# A minibinder against an XF1762 family protein from Micrococcales

Target sequence: MSTTTGERVRLERAPIGLRDANAWVDRIHRHHGPTRGHKFSTSVIDDQGAVRGVGIAGRPVSRHLQAQGYIEVTRVATDGTPNACSMLYGGLRAAAITLGYKPWQVVTYTLASETGASLRAAGWVLDSTSAGGSWDRADRPRADEHPLEPKLRWIAGPRPTL

Starting binder, 82 residues: DRDEEYLKDLEKTKEKGKKKTKKELKKKGLTDVTDKEIDKMVNKVAKKVFKKYKDSVDSPEDLKFIFLYALHLEVEKLFKKQ

This is the structural model for those sequences.
Amino acid sequence: MSTTTGERVRLERAPIGLRDANAWVDRIHRHHGPTRGHKFSTSVIDDQGAVRGVGIAGRPVSRHLQAQGYIEVTRVATDGTPNACSMLYGGLRAAAITLGYKPWQVVTYTLASETGASLRAAGWVLDSTSAGGSWDRADRPRADEHPLEPKLRWIAGPRPTL
Amino acid sequence: DRDEEYLKDLEKTKEKGKKKTKKELKKKGLTDVTDKEIDKMVNKVAKKVFKKYKDSVDSPEDLKFIFLYALHLEVEKLFKKQ
């Protein structure tokens, strides 16, 4: 089938198991192994039932957040279908709530150069408790790592006010 | 009334939930779960989800997804008990 650029697709959120989510990611992004510490995953599907994106959440990289019962969205992968990312972030919030997390216990990160548009569209907010910008410890060597650009922390919903 | 709308949409989703649950059970080799047991699970989960989340969501689409996701979790629990 020939595809044309800009095809509009109706999407809906759907459950997906971690095995199937990882397999889908492997087909789309072959240069990364699966992430570790996975706890749950969700997908978006088109009106034919085909998966157009998956989101995966698991153990936070930050030991402090892990100890406080947080969960981290570690992978959002799509085939480029418009709106798939924002729908995945919404679905990941809903799945986390079903599992007993508060929305502010669900975190993810973007590079500071990224706009965060999909996150904002899904109602995620910048985490004001991390506004000081202190990332995790920086003393671990990164022999094959990539840019050290600062990252911004987002949470899936605002913290309750005191 | 919003609660009636949410409940109506959730009732419509039960057949989709039953179909997806049967498919997932078959995929995982849990073929000894009867239709009656699936119906009971679907009804129980729908009721629980409505009671627990109706005031925590902004749309029936969110509630529908939570219901389908909760069914998925029930299947995973059965699989882990194997």

The site on this XF1762 family protein combined a helical face (Gly91, Ala94, Ala95, Ile97, Thr98, Leu99) with a strand and loop running through Arg13, Ala14 and Pro15. Binder helix 3 covered it with Phe65, Ile66, Leu68, Tyr69, His72 and Leu73, while Tyr53 of helix 2 met target Ile97. Binder Lys16, Lys27 and Asp62 formed salt bridges with target Glu12, Asp20 and Arg13, respectively.

All structures and binding outcomes were computed predictions, and none was measured at the bench. Each mutant was built on the best design so far, with changes only to the binder.

## Helix 3 around target Pro15

The Leu68Trp mutant was predicted to perform far worse against the target than the starting design. Leu68 in helix 3 had rested on target Pro15, but the mutant could not be placed reliably. The bulkier indole may have been awkward to accommodate there.

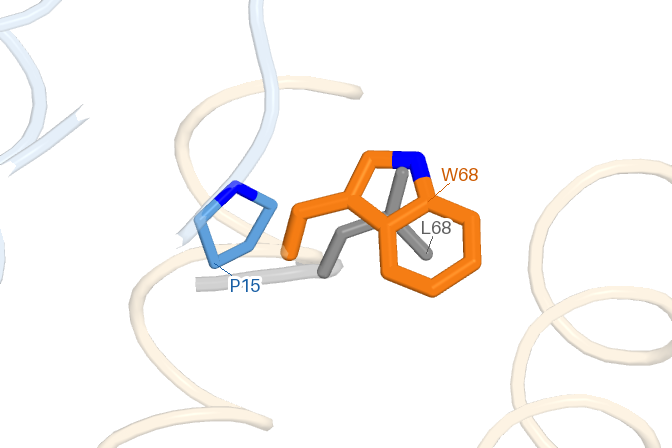
Leu68Trp overlaid on the earlier pose, with the old side chain gray, the new one orange and target Pro15 blue. Here and below, any dashes link polar atoms that lie close in one sampled model; the text follows the consensus of the predictions, so the two can differ.

Judged against the starting design, Tyr69Phe with His72Gln conferred greatly diminished predicted binding. Both helix 3 residues had touched target Pro15, and Tyr69 also reached target Ala95, Thr98 and Leu99. The pair removed a hydroxyl and an imidazole ring, but without a dependable pose neither loss could be singled out.

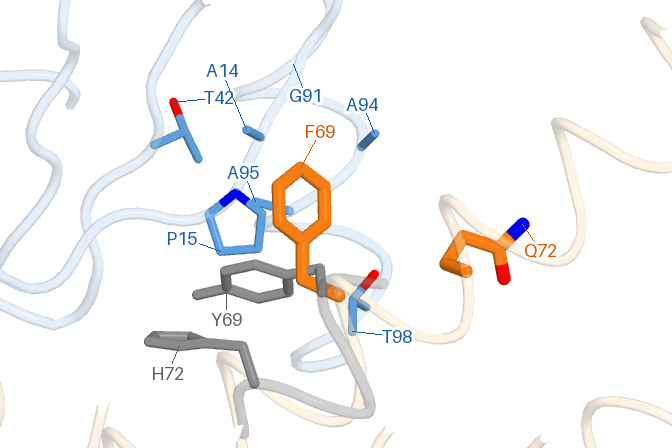
Tyr69Phe and His72Gln, with target residues including Pro15, Ala95 and Thr98.

## Helices 2 and 3 along the target helix

For Asp32Asn with Tyr53Phe, predicted affinity improved greatly over the start, and both changes were carried forward. Loop residue 32 had no lasting target contact in either form. In helix 2, Phe53 kept the contact with target Ile97 and added Thr98. Losing the hydroxyl may have let the ring settle against their methyl groups, although neither change was tested alone.

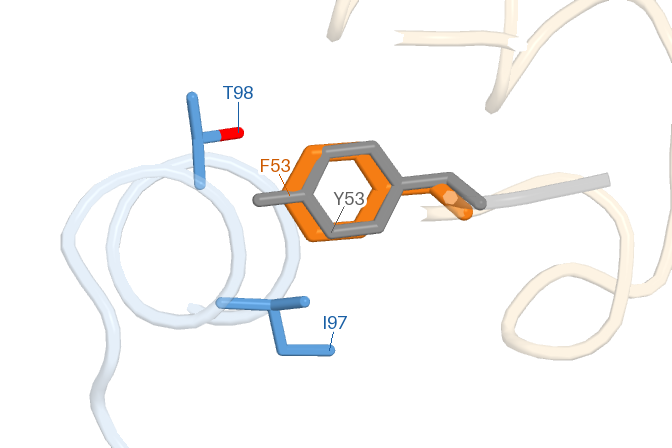
Tyr53Phe beside target Ile97 and Thr98.

The Thr13Ser and Tyr69Phe mutant was predicted to perform on a par with the best design so far, and was not kept. Binder residue 13, in helix 1, made no persistent target contact before or after. Phe69 retained the tyrosine's partners and added target Phe40, with no net benefit for the pair.

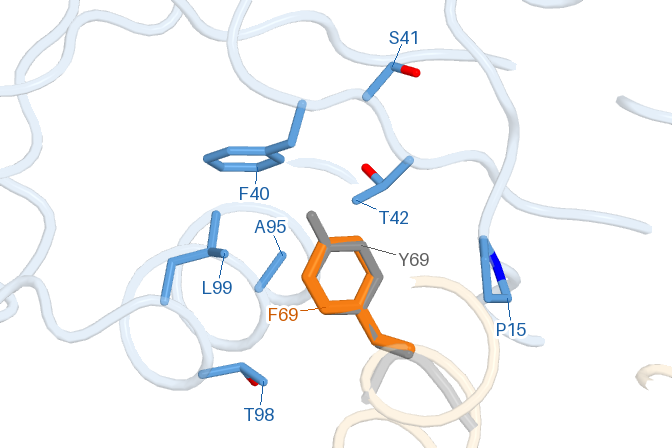
Tyr69Phe among target Pro15, Phe40, Ala95, Thr98 and Leu99.

Ser56Leu, Leu63Ile and Leu68Trp together conferred weaker modelled binding than the best design so far. Loop residue Leu56 gained a contact with target Ile97. In helix 3, residue 63 stayed off the interface and Trp68 lay against target Pro15, as leucine had. Elsewhere, binder Lys16 lost its salt bridge to target Glu12, which may have contributed to the decline.

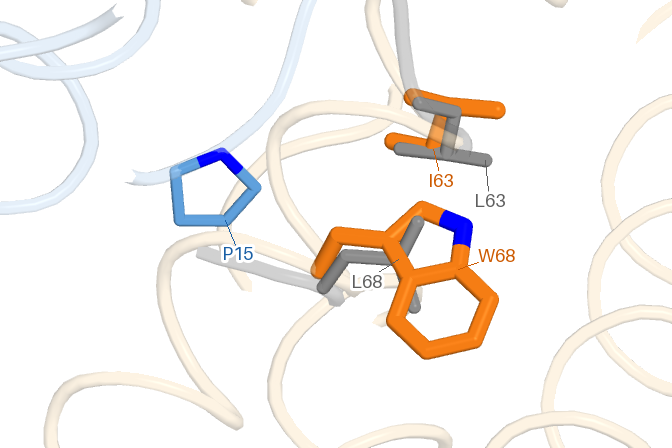
Leu68Trp and Leu63Ile, with target Pro15.

## Helix 1 and the salt bridges

For Thr13Ser alone, predicted affinity improved over the best design so far, and the change was kept. Neither side chain engaged the target steadily from helix 1, so the contacts did not explain the gain. The result suggested that Tyr69Phe had earlier cancelled this benefit.

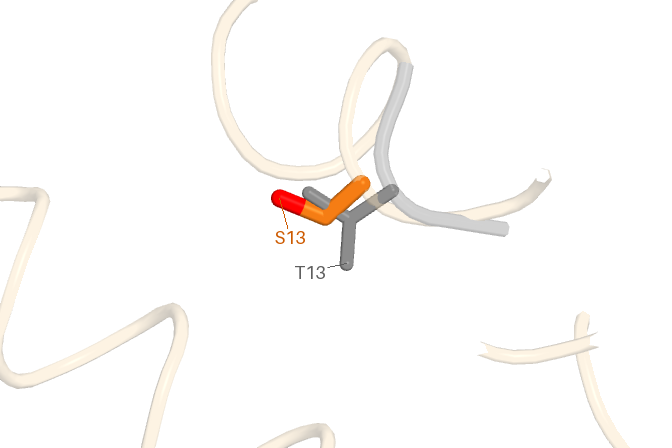
Thr13Ser, with no target residue near enough to be drawn.

The mutant carrying Glu61Asn, Asp62Ile and Phe65Tyr, all in helix 3, was predicted to perform far worse than the best design so far. Residue 61 lost its faint contact with target Arg13, and Ile62 merely leaned on that arginine where aspartate had formed a salt bridge. Tyr65 stayed against target Arg13, Ala14, Pro15, Gly91 and Ala94, and its contact with target Thr42 became a hydrogen bond. Binder Ile66 also gained target Ile97. Removing two negative charges beside an arginine plausibly outweighed these additions, though the new hydroxyl could also have been costly to bury.

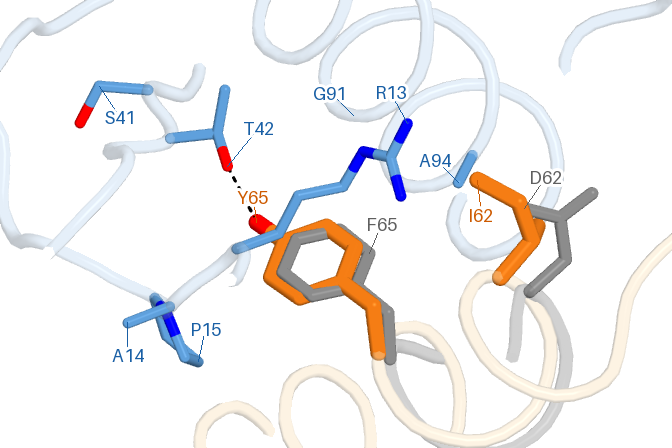
Phe65Tyr and Asp62Ile, with target residues including Arg13, Pro15 and Thr42.

Compared with the best design so far, Lys27Glu with Tyr69Phe conferred much weaker predicted binding. Phe69 again added target Phe40, but residue 27 in helix 1 lost its salt bridge to target Asp20. Replacing an attractive charge with a repulsive one probably added to any cost from Phe69.

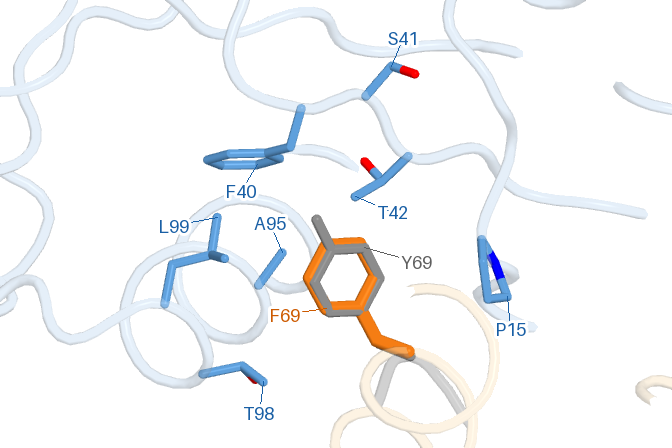
Tyr69Phe near target Pro15, Phe40, Thr98 and Leu99.

## The aromatic residues near target Thr98

For Phe53Trp with Tyr69Phe, computed affinity fell far below the best design so far. Trp53 still met target Ile97 and Thr98, while Phe69 gained target Phe40 but left Pro15. Binder Lys64 formed a new salt bridge with target Glu12. The larger ring at 53 may have shifted how helix 3 sat.

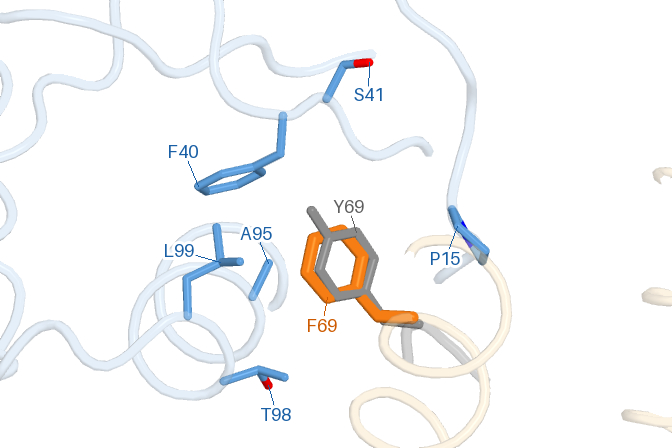
Tyr69Phe with target Pro15, Phe40, Ala95 and Leu99.

The Lys20Arg, Glu61Tyr and Tyr69Trp mutant was predicted to perform far worse than the best design so far, and it adopted a different pose. Binder residue 20, in helix 1, went from grazing target Ile45 to lying against Thr98. Residue 61 left target Arg13 for marginal contacts with Lys39 and Leu99. Trp69 kept target Pro15 and Ala95 but traded Thr98 and Leu99 for Gly91 and Ala94. The larger side chains perhaps did not fit the original arrangement together.

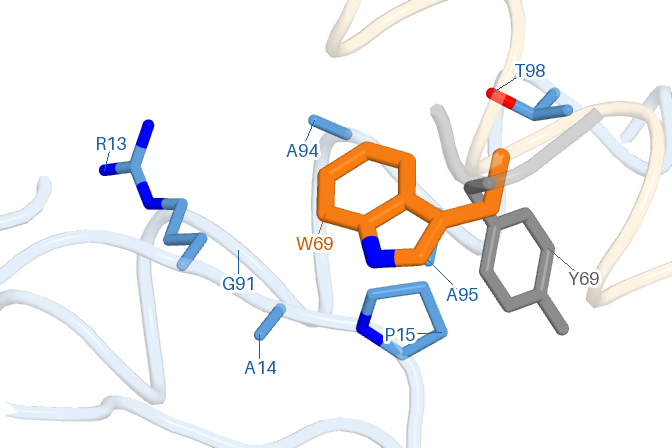
Tyr69Trp among target Pro15, Gly91, Ala94 and Ala95.

Lys27Phe, Phe53Gln and Leu68Ile conferred sharply diminished modelled binding relative to the best design so far. No trustworthy pose emerged. Spread across all three helices, the changes removed the charge facing target Asp20, replaced the ring on target Ile97 and Thr98 with a polar amide, and reshaped the side chain on target Pro15. Any of these could have mattered.

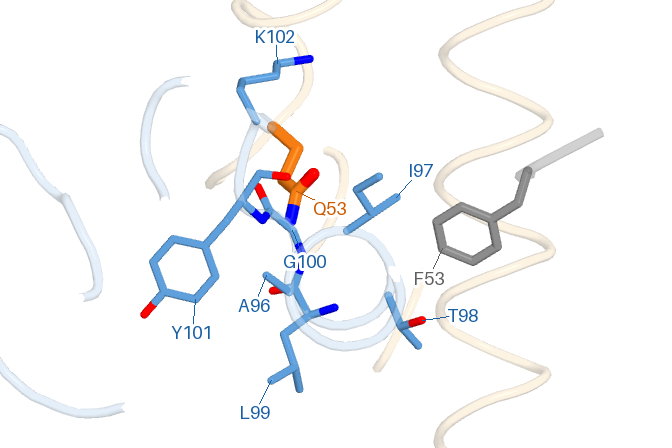
Phe53Gln overlaid on the earlier pose, with target Ile97, Thr98 and their neighbors.

## Around target Ile97 and the edges of the site

For Ser56Leu alone, predicted affinity declined from the best design so far. The loop serine had only brushed target Ile97, whereas leucine sat against it. Despite that added hydrophobic contact, a small polar residue may suit this loop better. The change could also account for part of the earlier loss alongside Leu63Ile and Leu68Trp.

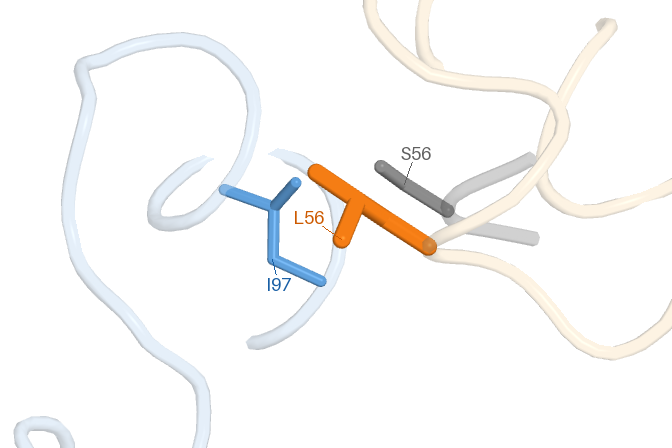
Ser56Leu beside target Ile97.

The Lys27Glu and Ala70Gln mutant was expected to bind far worse than the best design so far. In helix 3, Gln70 made fuller contact with target Thr98 than alanine had, but Glu27 again lost the bridge to target Asp20. Two large declines sharing this charge reversal implicated it, although it was never isolated.

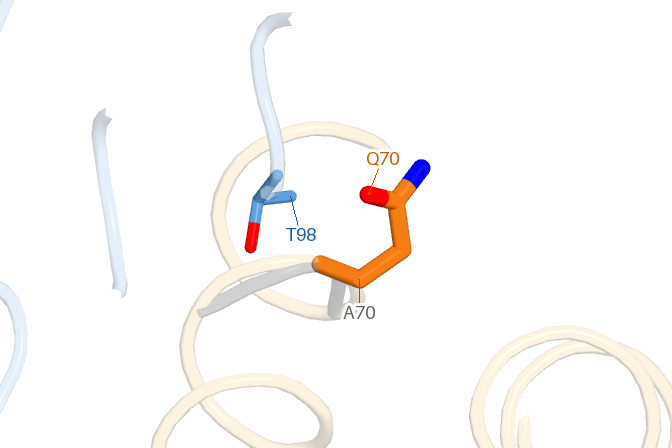
Ala70Gln beside target Thr98.

Judged against the best design so far, Phe53Asn with Glu76Asn conferred much poorer predicted binding, and the binder's placement was uncertain. Glu76 in helix 3 had only skimmed target Gly17, whereas Phe53 had covered target Ile97 and Thr98. Exchanging that ring for a short polar side chain seemed the likelier cause.

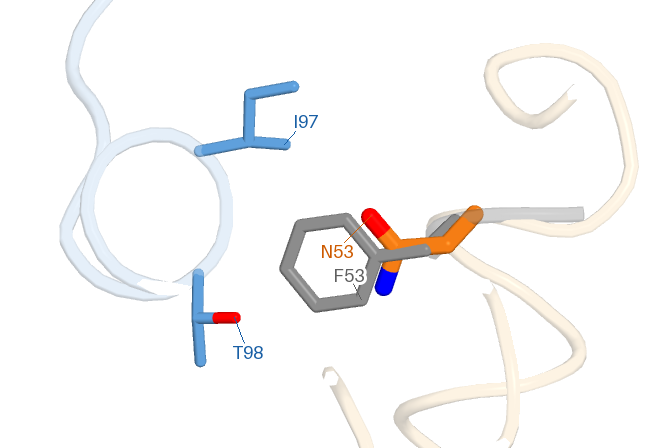
Phe53Asn overlaid on the earlier pose, with target Ile97 and Thr98.

For Phe53Arg, Leu68Pro and Leu73Ile, predicted affinity dropped far below the best design so far, again without a reliable pose. The original residues had met target Ile97 and Thr98, Pro15, and Leu99, respectively. Arginine brought charge to a largely nonpolar contact, proline could have broken helix 3, and isoleucine favors helices less than leucine does. Their effects could not be separated.

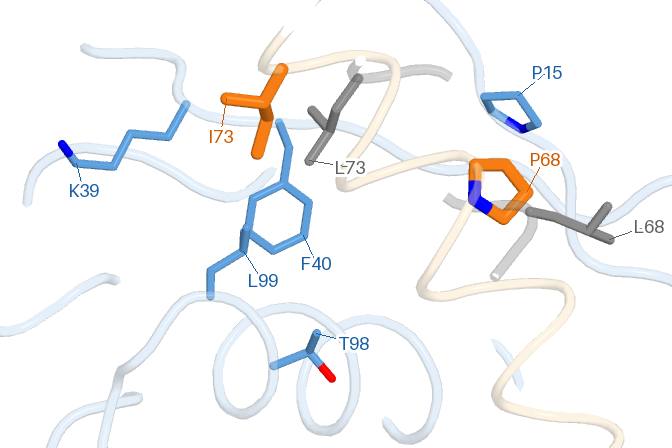
Leu73Ile and Leu68Pro, with target residues including Pro15, Phe40 and Leu99.

The Glu5Lys, Lys20Val and Glu61Asp mutant was predicted to perform better than the best design so far, and all three changes were kept. In helix 1, residue 5 remained off the interface and residue 20 gave up its slight contact with target Ile45. In helix 3, Asp61 formed a salt bridge and a backbone hydrogen bond with target Arg13, which glutamate had scarcely touched. The shorter acid probably placed its charge better, though the other changes may have contributed.

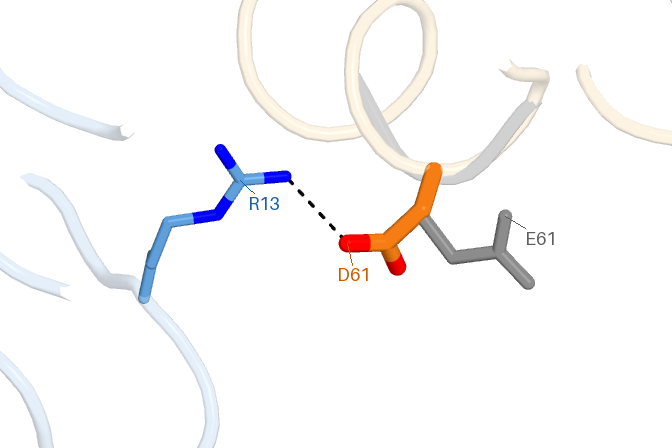
Glu61Asp beside target Arg13.

## The whole interface

The best design overall carried Glu5Lys, Thr13Ser, Lys20Val, Asp32Asn, Tyr53Phe and Glu61Asp. It was predicted to bind far better than the start, with a confidently modelled interface.

Final binder: DRDEKYLKDLEKSKEKGKKVTKKELKKKGLTNVTDKEIDKMVNKVAKKVFKKFKDSVDSPDDLKFIFLYALHLEVEKLFKKQ

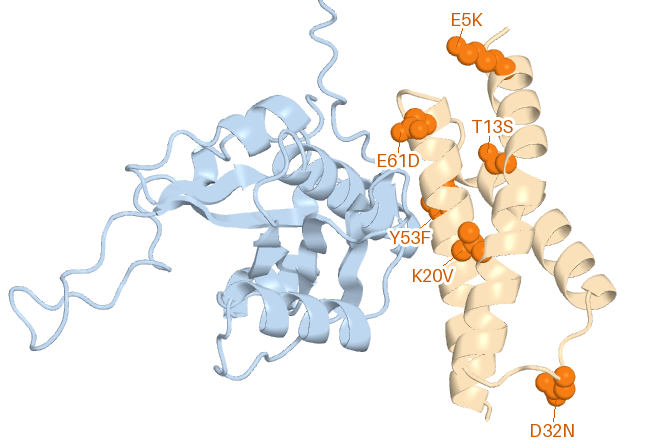
The final complex, with the target pale blue, the binder pale orange and side chains that differ from the start as orange spheres.

The predictions favored a largely nonpolar helix 3 face over target Pro15 and the neighboring target helix. Binder Phe65 and Tyr69 made the broadest contacts, supported by Ile66, Leu68, His72 and Leu73, while Phe53 covered target Ile97 and Thr98. Around this patch they favored complementary charges: binder lysines at 16 and 27 for target Glu12 and Asp20, and aspartates at 61 and 62 for target Arg13. Serine was preferred to threonine at binder position 13 and to leucine at 56.

Mostly on the evidence of combined changes, the predictions disfavored removing or reversing those charges, placing polar or charged residues at binder position 53, tryptophan at 53, 68 or 69, and proline within helix 3. Added contacts alone were a poor guide to better predicted binding.